# Reading a nanobody interface on MinC

A tyrosine stands on a strand of our target, the MinC C-terminal domain-containing septum formation inhibitor from Acetobacter, in a site that mixes hydrophobic and acidic side chains. Our binder is a nanobody. Every structure here, and every gain or loss, is a computed estimate rather than a measurement.

Target: MASGAEVSAGGSIHIYGPLRGRAIAGIGGNADARIFTRALEAELVAIDGFYATAEEMDAEHTSKPAQVALSGETLTFLPLA

Starting nanobody: QVQLQESGGGLVQPGGSLRLSCAASGSVSTFYFTGWYRQPPGKQREWVATINSGGTTRYADSVKGRFAISRDNAKNTVYLQMNDLKPEDTAVYYCNAISSGSNSWGQGTQVTVSS

This is the structural model for those sequences.
């Protein structure tokens, strides 16, 4: 997915490849939505109103396969197995 | 680019009420999420409430039952009704909107709860 591009969904988002733009999941109020990518290079990720920008993402997860989930009020970044 | 402007802050006694407004330059009905955050004196900004595009609302535990977020699509405005205000609610309140291509913040409005 190219830089500056955007995908949005009421549920989870699965990106087969790099996520370089914006991914906005759980638009209908689904806190259980997740975002999956093969390379986390996003400008912004959001789930159910909580978001993280590129500056807030841990370098440990940058350009790596990842899943993004909402835990309480905080986005968590987990490696893909 | 979406512009947001908050209003309605002020000085209020404990137990009192205020209604904050967040006027938007874009159509608020198209926003994915609109929310209110606050920054108490000397503390980090914290989440208060969110309304999604479908009208579903969520609240921080500290404000549940006292605050209500709402949206008026005709006026392009999102509101935060604050009831039973406490000194702990003293903060600068910010409006935030996530929409297509945009993550926007207002300038903030001061709310002070003091006897």

Numbering runs sequentially along each chain, not by an antibody scheme, and that target tyrosine is Tyr51. All edits are made on the incumbent, the best nanobody so far, which stays until a variant beats it.

## R58T

Problem: Binder Arg58, in CDR2, forms a salt bridge with target Asp48 and rests against target Phe50. Good or bad for predicted binding: R58T?

Solution: Bad, and the variant has no reliable placement. Short, neutral threonine presumably cannot replace the charge pair.

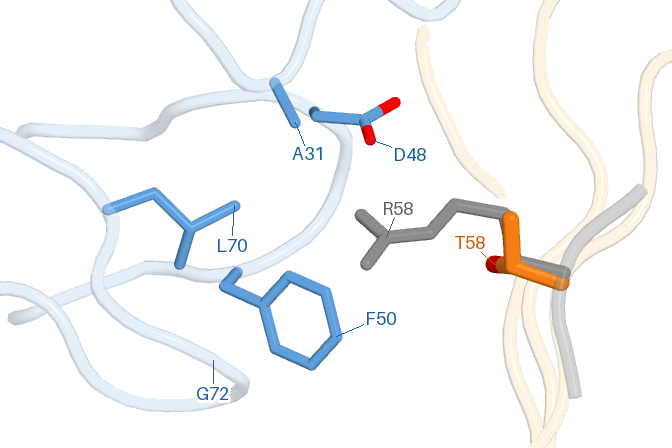
R58T near target Asp48 and Phe50, with the old side chain gray, the new one orange and target residues blue. Throughout, dashed lines are the polar contacts of just the one model drawn; the text goes by what most predictions agree on, which may be fewer bonds.

## Y32N/G101F/S102N

Problem: Binder Tyr32, in CDR1, hydrogen-bonds to target Glu6 and lies against target Glu6, Ser8, Ile24 and Ile27. In CDR3, Gly101 and Ser102 make backbone hydrogen bonds to target Glu6 and Arg22, respectively. With Y32N/G101F/S102N, does the binder hold on any differently?

Solution: Yes, it is predicted to lose hold. No clear pose emerges, and we cannot separate the three edits.

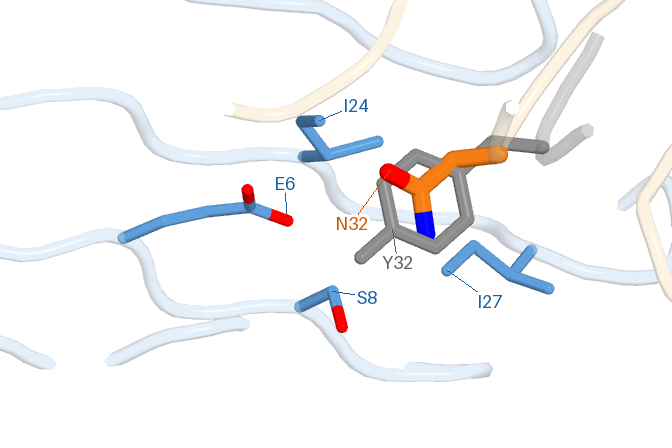
Y32N beside target Glu6, Ser8, Ile24 and Ile27.

## F33L/R58E

Problem: Binder Phe33, in CDR1, touches target Ile24, Ile27, Gly49 and Asp48, the partner of binder Arg58. Is F33L/R58E likely to make the binder stickier?

Solution: No, the prediction is less sticky, with the docking uncertain. Glutamate may repel target Asp48, though losing the ring could also matter.

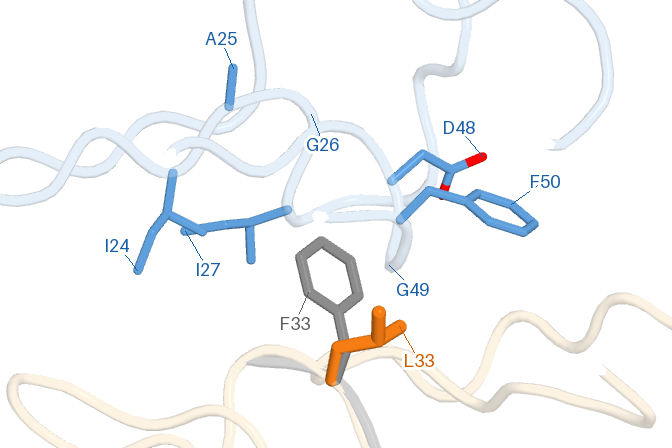
F33L laid onto the incumbent's pose, near target Ile24, Ile27 and Asp48.

## N52L/S53R

Problem: In CDR2, Asn52 touches target Gly28 and hydrogen-bonds to its backbone, while Ser53 grazes target Ile27. Is N52L/S53R good or bad for binding?

Solution: Good, by prediction, and this becomes the incumbent. Binder Leu52 rests against target Gly28 and Asp48, while binder Arg53 still only grazes target Ile27. Binder Thr56 and Asn96 gain hydrogen bonds to the target's Gly28 backbone and Tyr51, respectively, and binder Phe33 trades target Ile27 and Asp48 for Ala46. The interface seems to resettle, and neither edit alone can claim the credit.

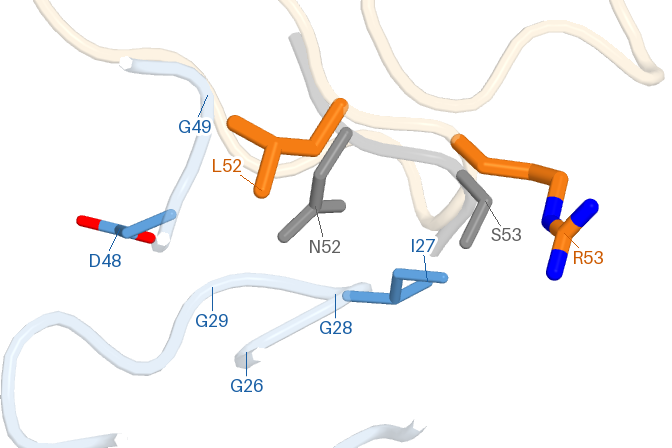
N52L/S53R near target Ile27, Gly28 and Asp48.

## I98L

Problem: Binder Ile98, in CDR3, leans on target Tyr51. If we swap in I98L, does the hold change?

Solution: Yes, it is predicted to hold better, and we carry the edit forward. Binder Leu98 meets target Leu44 instead. Binder Phe33 regains target Asp48, while binder Ser102 loses its bond to target Arg22. The two side chains are isomers, so shape probably explains the gain.

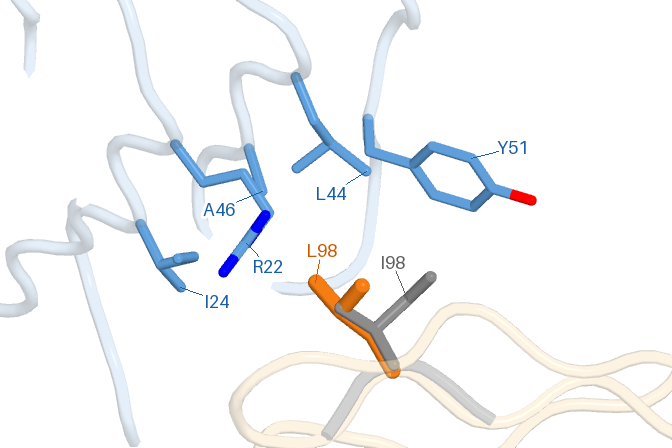
I98L among target Ile24, Leu44 and Tyr51.

## R58G

Problem: Binder Arg58 still pairs with target Asp48. Is R58G likely to make the binder stickier?

Solution: No, we expect it to be far less sticky, and its position is unresolved. As with threonine, the missing salt bridge is the likely cause.

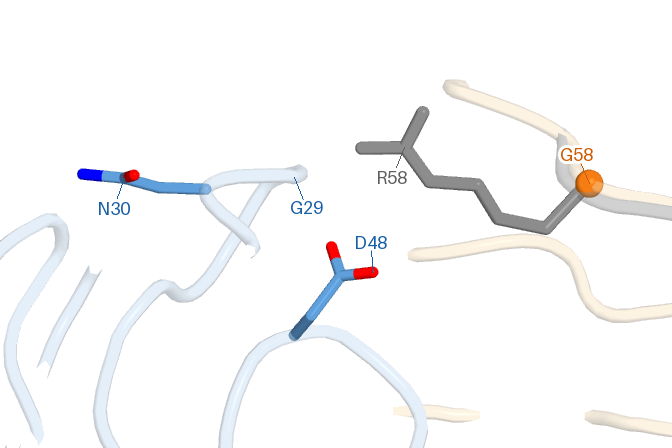
R58G laid onto the incumbent's pose, near target Gly29, Asn30 and Asp48.

## Y32W/T50V

Problem: Binder Tyr32 bonds to target Glu6 and covers target Ile24 and Ile27; Thr50, in CDR2, just brushes target Gly49. Good or bad for predicted binding: Y32W/T50V?

Solution: Very bad, with no trustworthy pose. Tryptophan is bulkier and lacks tyrosine's hydroxyl, which may spoil the fit, but valine could contribute.

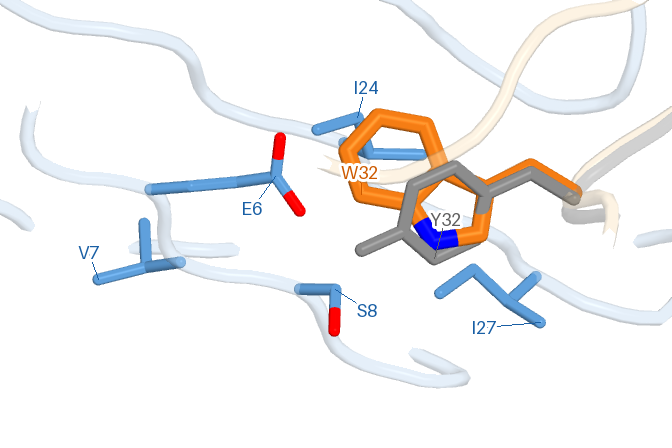
Y32W overlaid on the incumbent's pose, beside target Glu6, Ile24 and Ile27.

## L52N/R53S

Problem: Binder Leu52 touches target Gly28 and Asp48, and binder Arg53 by now rests on target Ile27. If L52N/R53S restores the starting residues, does the binder hold differently?

Solution: Yes, its predicted hold is far weaker. Binder Asn52 recovers its bond to the target's Gly28 backbone, binder Ser53 scarcely reaches target Ile27, and binder Phe33 exchanges target Tyr51 for Ile27. The larger pair's packing seems worth more than that bond.

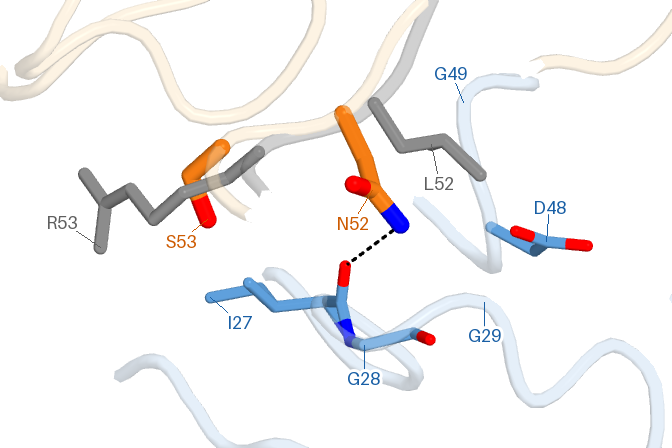
L52N/R53S near target Ile27, Gly28 and Asp48.

## F33P/N96T

Problem: Binder Phe33 lies against target Asp48, Gly49 and Tyr51, and Asn96, in CDR3, touches and hydrogen-bonds to that tyrosine. Is F33P/N96T likely to be stickier?

Solution: No, far less sticky in the prediction, which settles on no arrangement. Both edits alter neighbours of target Tyr51, and proline may also distort CDR1.

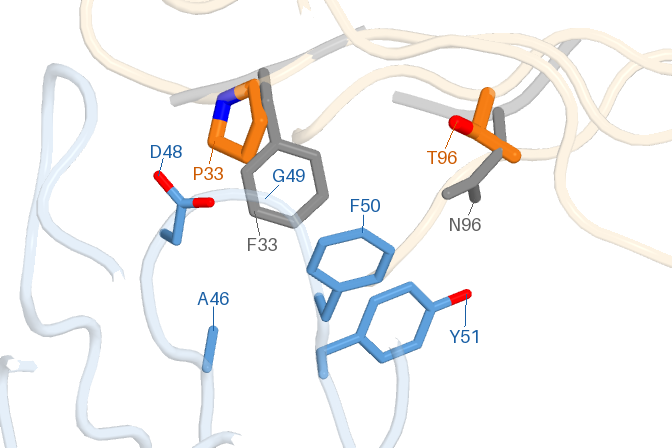
F33P/N96T laid onto the incumbent's pose, near target Asp48, Gly49 and Tyr51.

## Y32N/N96I

Problem: Binder Tyr32 and Asn96 hydrogen-bond to target Glu6 and Tyr51, respectively. Good or bad for binding: Y32N/N96I?

Solution: Very bad, as computed, and the contacts cannot be read reliably. Isoleucine's side chain cannot hydrogen-bond and asparagine lacks tyrosine's reach, so either edit may be responsible.

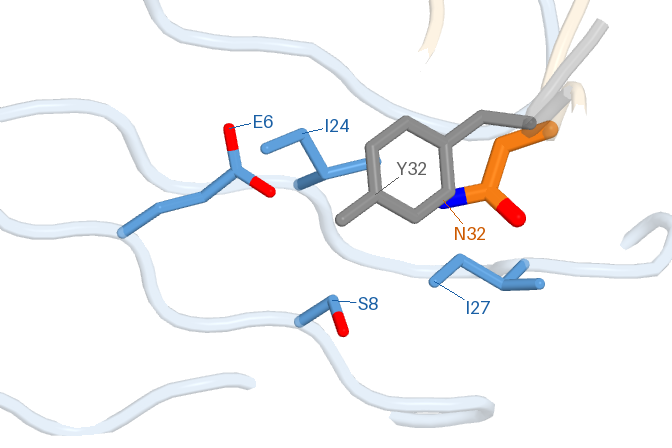
Y32N overlaid on the incumbent's pose, beside target Glu6, Ser8, Ile24 and Ile27.

## L98W

Problem: Binder Leu98 sits against target Leu44. If we swap in L98W, does the binder hold on any differently?

Solution: Yes, it is predicted to lose much of its hold, with no convincing placement. A spot that accepts isoleucine and prefers leucine probably lacks room for tryptophan.

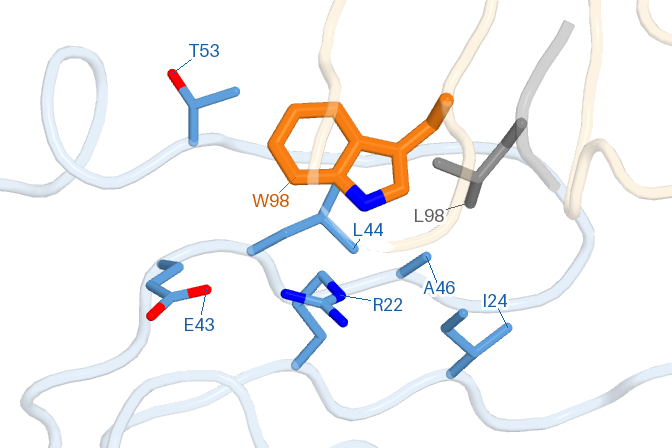
L98W among target Arg22, Ile24, Leu44 and Ala46.

## Y32R/S100K

Problem: Binder Tyr32 and CDR3's Ser100 both hydrogen-bond to target Glu6. Is Y32R/S100K likely to make the binder stickier?

Solution: No, it is expected to be far less sticky, and its pose is doubtful. Positive charges near a glutamate apparently do not make up for what is removed, perhaps chiefly the ring's packing.

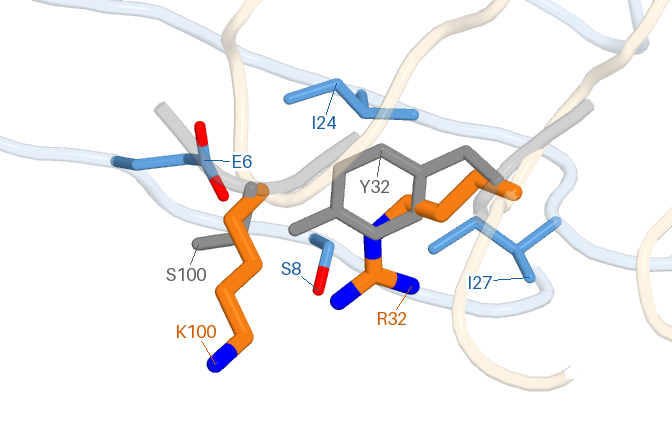
Y32R/S100K laid onto the incumbent's pose, near target Glu6 and Ile24.

## Y32L/S100E

Problem: Take the same two binder partners of target Glu6. Good or bad for predicted binding: Y32L/S100E?

Solution: Very bad, again without a dependable pose. Leucine offers no hydroxyl, and the new glutamate may repel the target's.

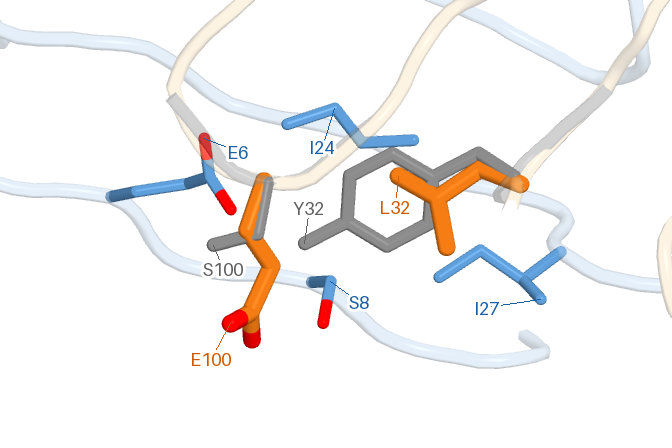
Y32L/S100E overlaid on the incumbent's pose, near target Glu6 and Ile27.

## Y32N/S100K/G101N

Problem: Binder Tyr32, Ser100 and Gly101 all bond to target Glu6, the last by a backbone hydrogen bond. Does Y32N/S100K/G101N change the hold?

Solution: Yes, the modelled hold drops sharply and the binder cannot be placed with confidence. Changing all three probably disrupts the network around that glutamate.

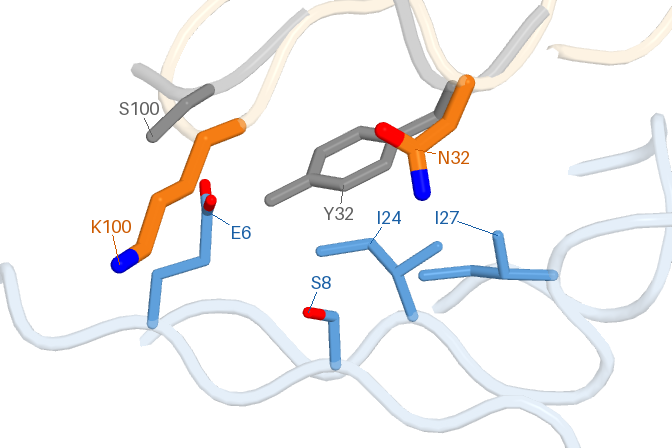
Y32N/S100K laid onto the incumbent's pose, near target Glu6 and Ser8.

## Y32H

Problem: Binder Tyr32 spans target Glu6, Ser8, Ile24 and Ile27. Is Y32H, on its own, likely to be stickier?

Solution: No, it is predicted to be far less sticky. Binder His32 keeps the hydrogen bond to target Glu6 but nestles only against target Ile24. Binder Arg58 gains a bond to the target's Gly29 backbone, and binder Phe33 loses target Asp48. This suggests that tyrosine's broad packing matters beyond its hydrogen bond.

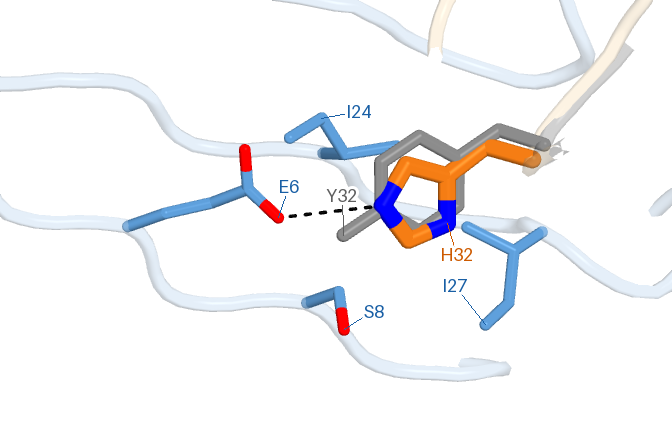
Y32H beside target Glu6, Ser8, Ile24 and Ile27.

## L52V

Problem: Binder Leu52 contacts target Gly28 and Asp48. Good or bad for binding: L52V?

Solution: Bad, by prediction. Binder Val52 touches target Gly29 instead, whose backbone now bonds to binder Arg58. Binder Arg53 loses target Ile27, and binder Phe33 leaves target Tyr51 for Ile24 and Ile27. Like asparagine, valine misses target Asp48, so leucine's nonpolar reach may be its advantage.

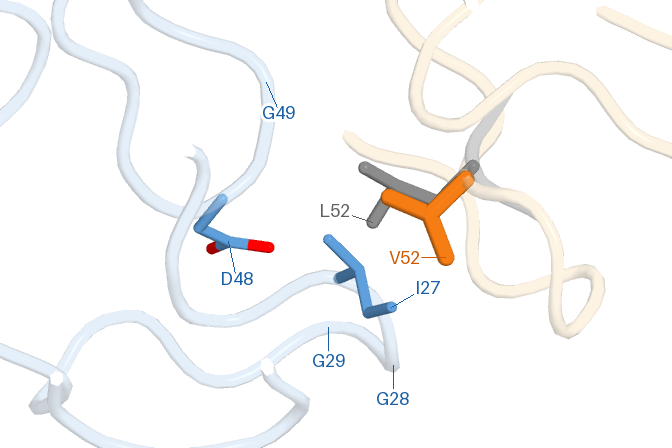
L52V near target Gly28, Gly29 and Asp48.

## V28I/S100P/N103E

Problem: Val28, in CDR1, makes no lasting target contact. In CDR3, Ser100 bonds to target Glu6, and Asn103 lies against target Leu44 and Tyr51. With V28I/S100P/N103E, does the binder hold differently?

Solution: Yes, it is predicted to hold better and becomes the incumbent. Binder Glu103 keeps both contacts and adds a hydrogen bond to target Tyr51. Binder Pro100 merely skims target Glu6, and binder Ile28 still has no steady partner. The new bond or a stiffer loop may help, but no variant isolates either.

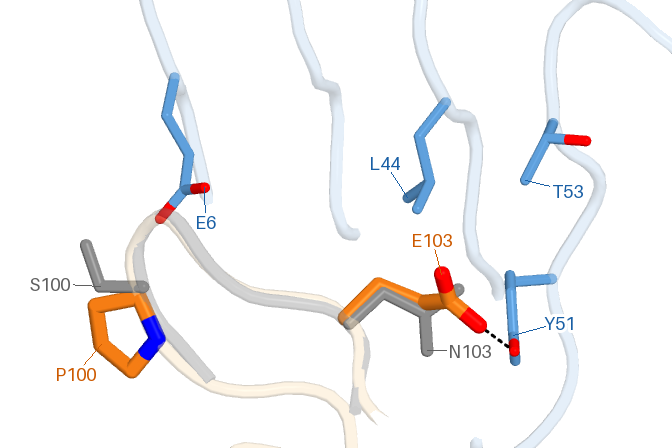
S100P/N103E near target Glu6, Leu44 and Tyr51.

## What this target wants

The best design overall carries V28I/N52L/S53R/I98L/S100P/N103E. It is predicted to be far better than the start, with moderate confidence in its interface.

Final nanobody: QVQLQESGGGLVQPGGSLRLSCAASGSISTFYFTGWYRQPPGKQREWVATILRGGTTRYADSVKGRFAISRDNAKNTVYLQMNDLKPEDTAVYYCNALSPGSESWGQGTQVTVSS

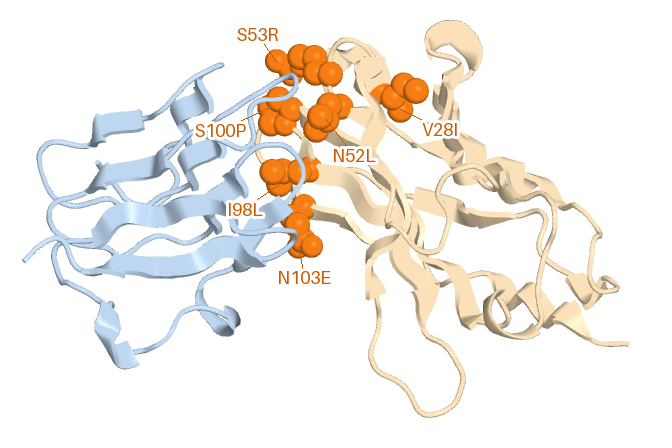
The final complex, with the target pale blue, the binder pale orange and side chains that differ from the start as orange spheres.

The predictions favor tyrosine at binder position 32, bonding to target Glu6 while covering the nearby isoleucines, and arginine at 58, opposite target Asp48. They favor leucine at binder position 52, against target Gly28 and Asp48, and at 98, against target Ile24 and Leu44.

Around target Tyr51, the favored design supplies the ring of binder Phe33 and hydrogen bonds from binder Asn96, Glu103 and Trp105, though none of these is tested alone. The bond from binder Ser100 to target Glu6 appears dispensable.

On the binder, the predictions argue against trading Tyr32 even for another ring, stripping the positive side chain from 58, shortening Leu52, or crowding position 98 with tryptophan.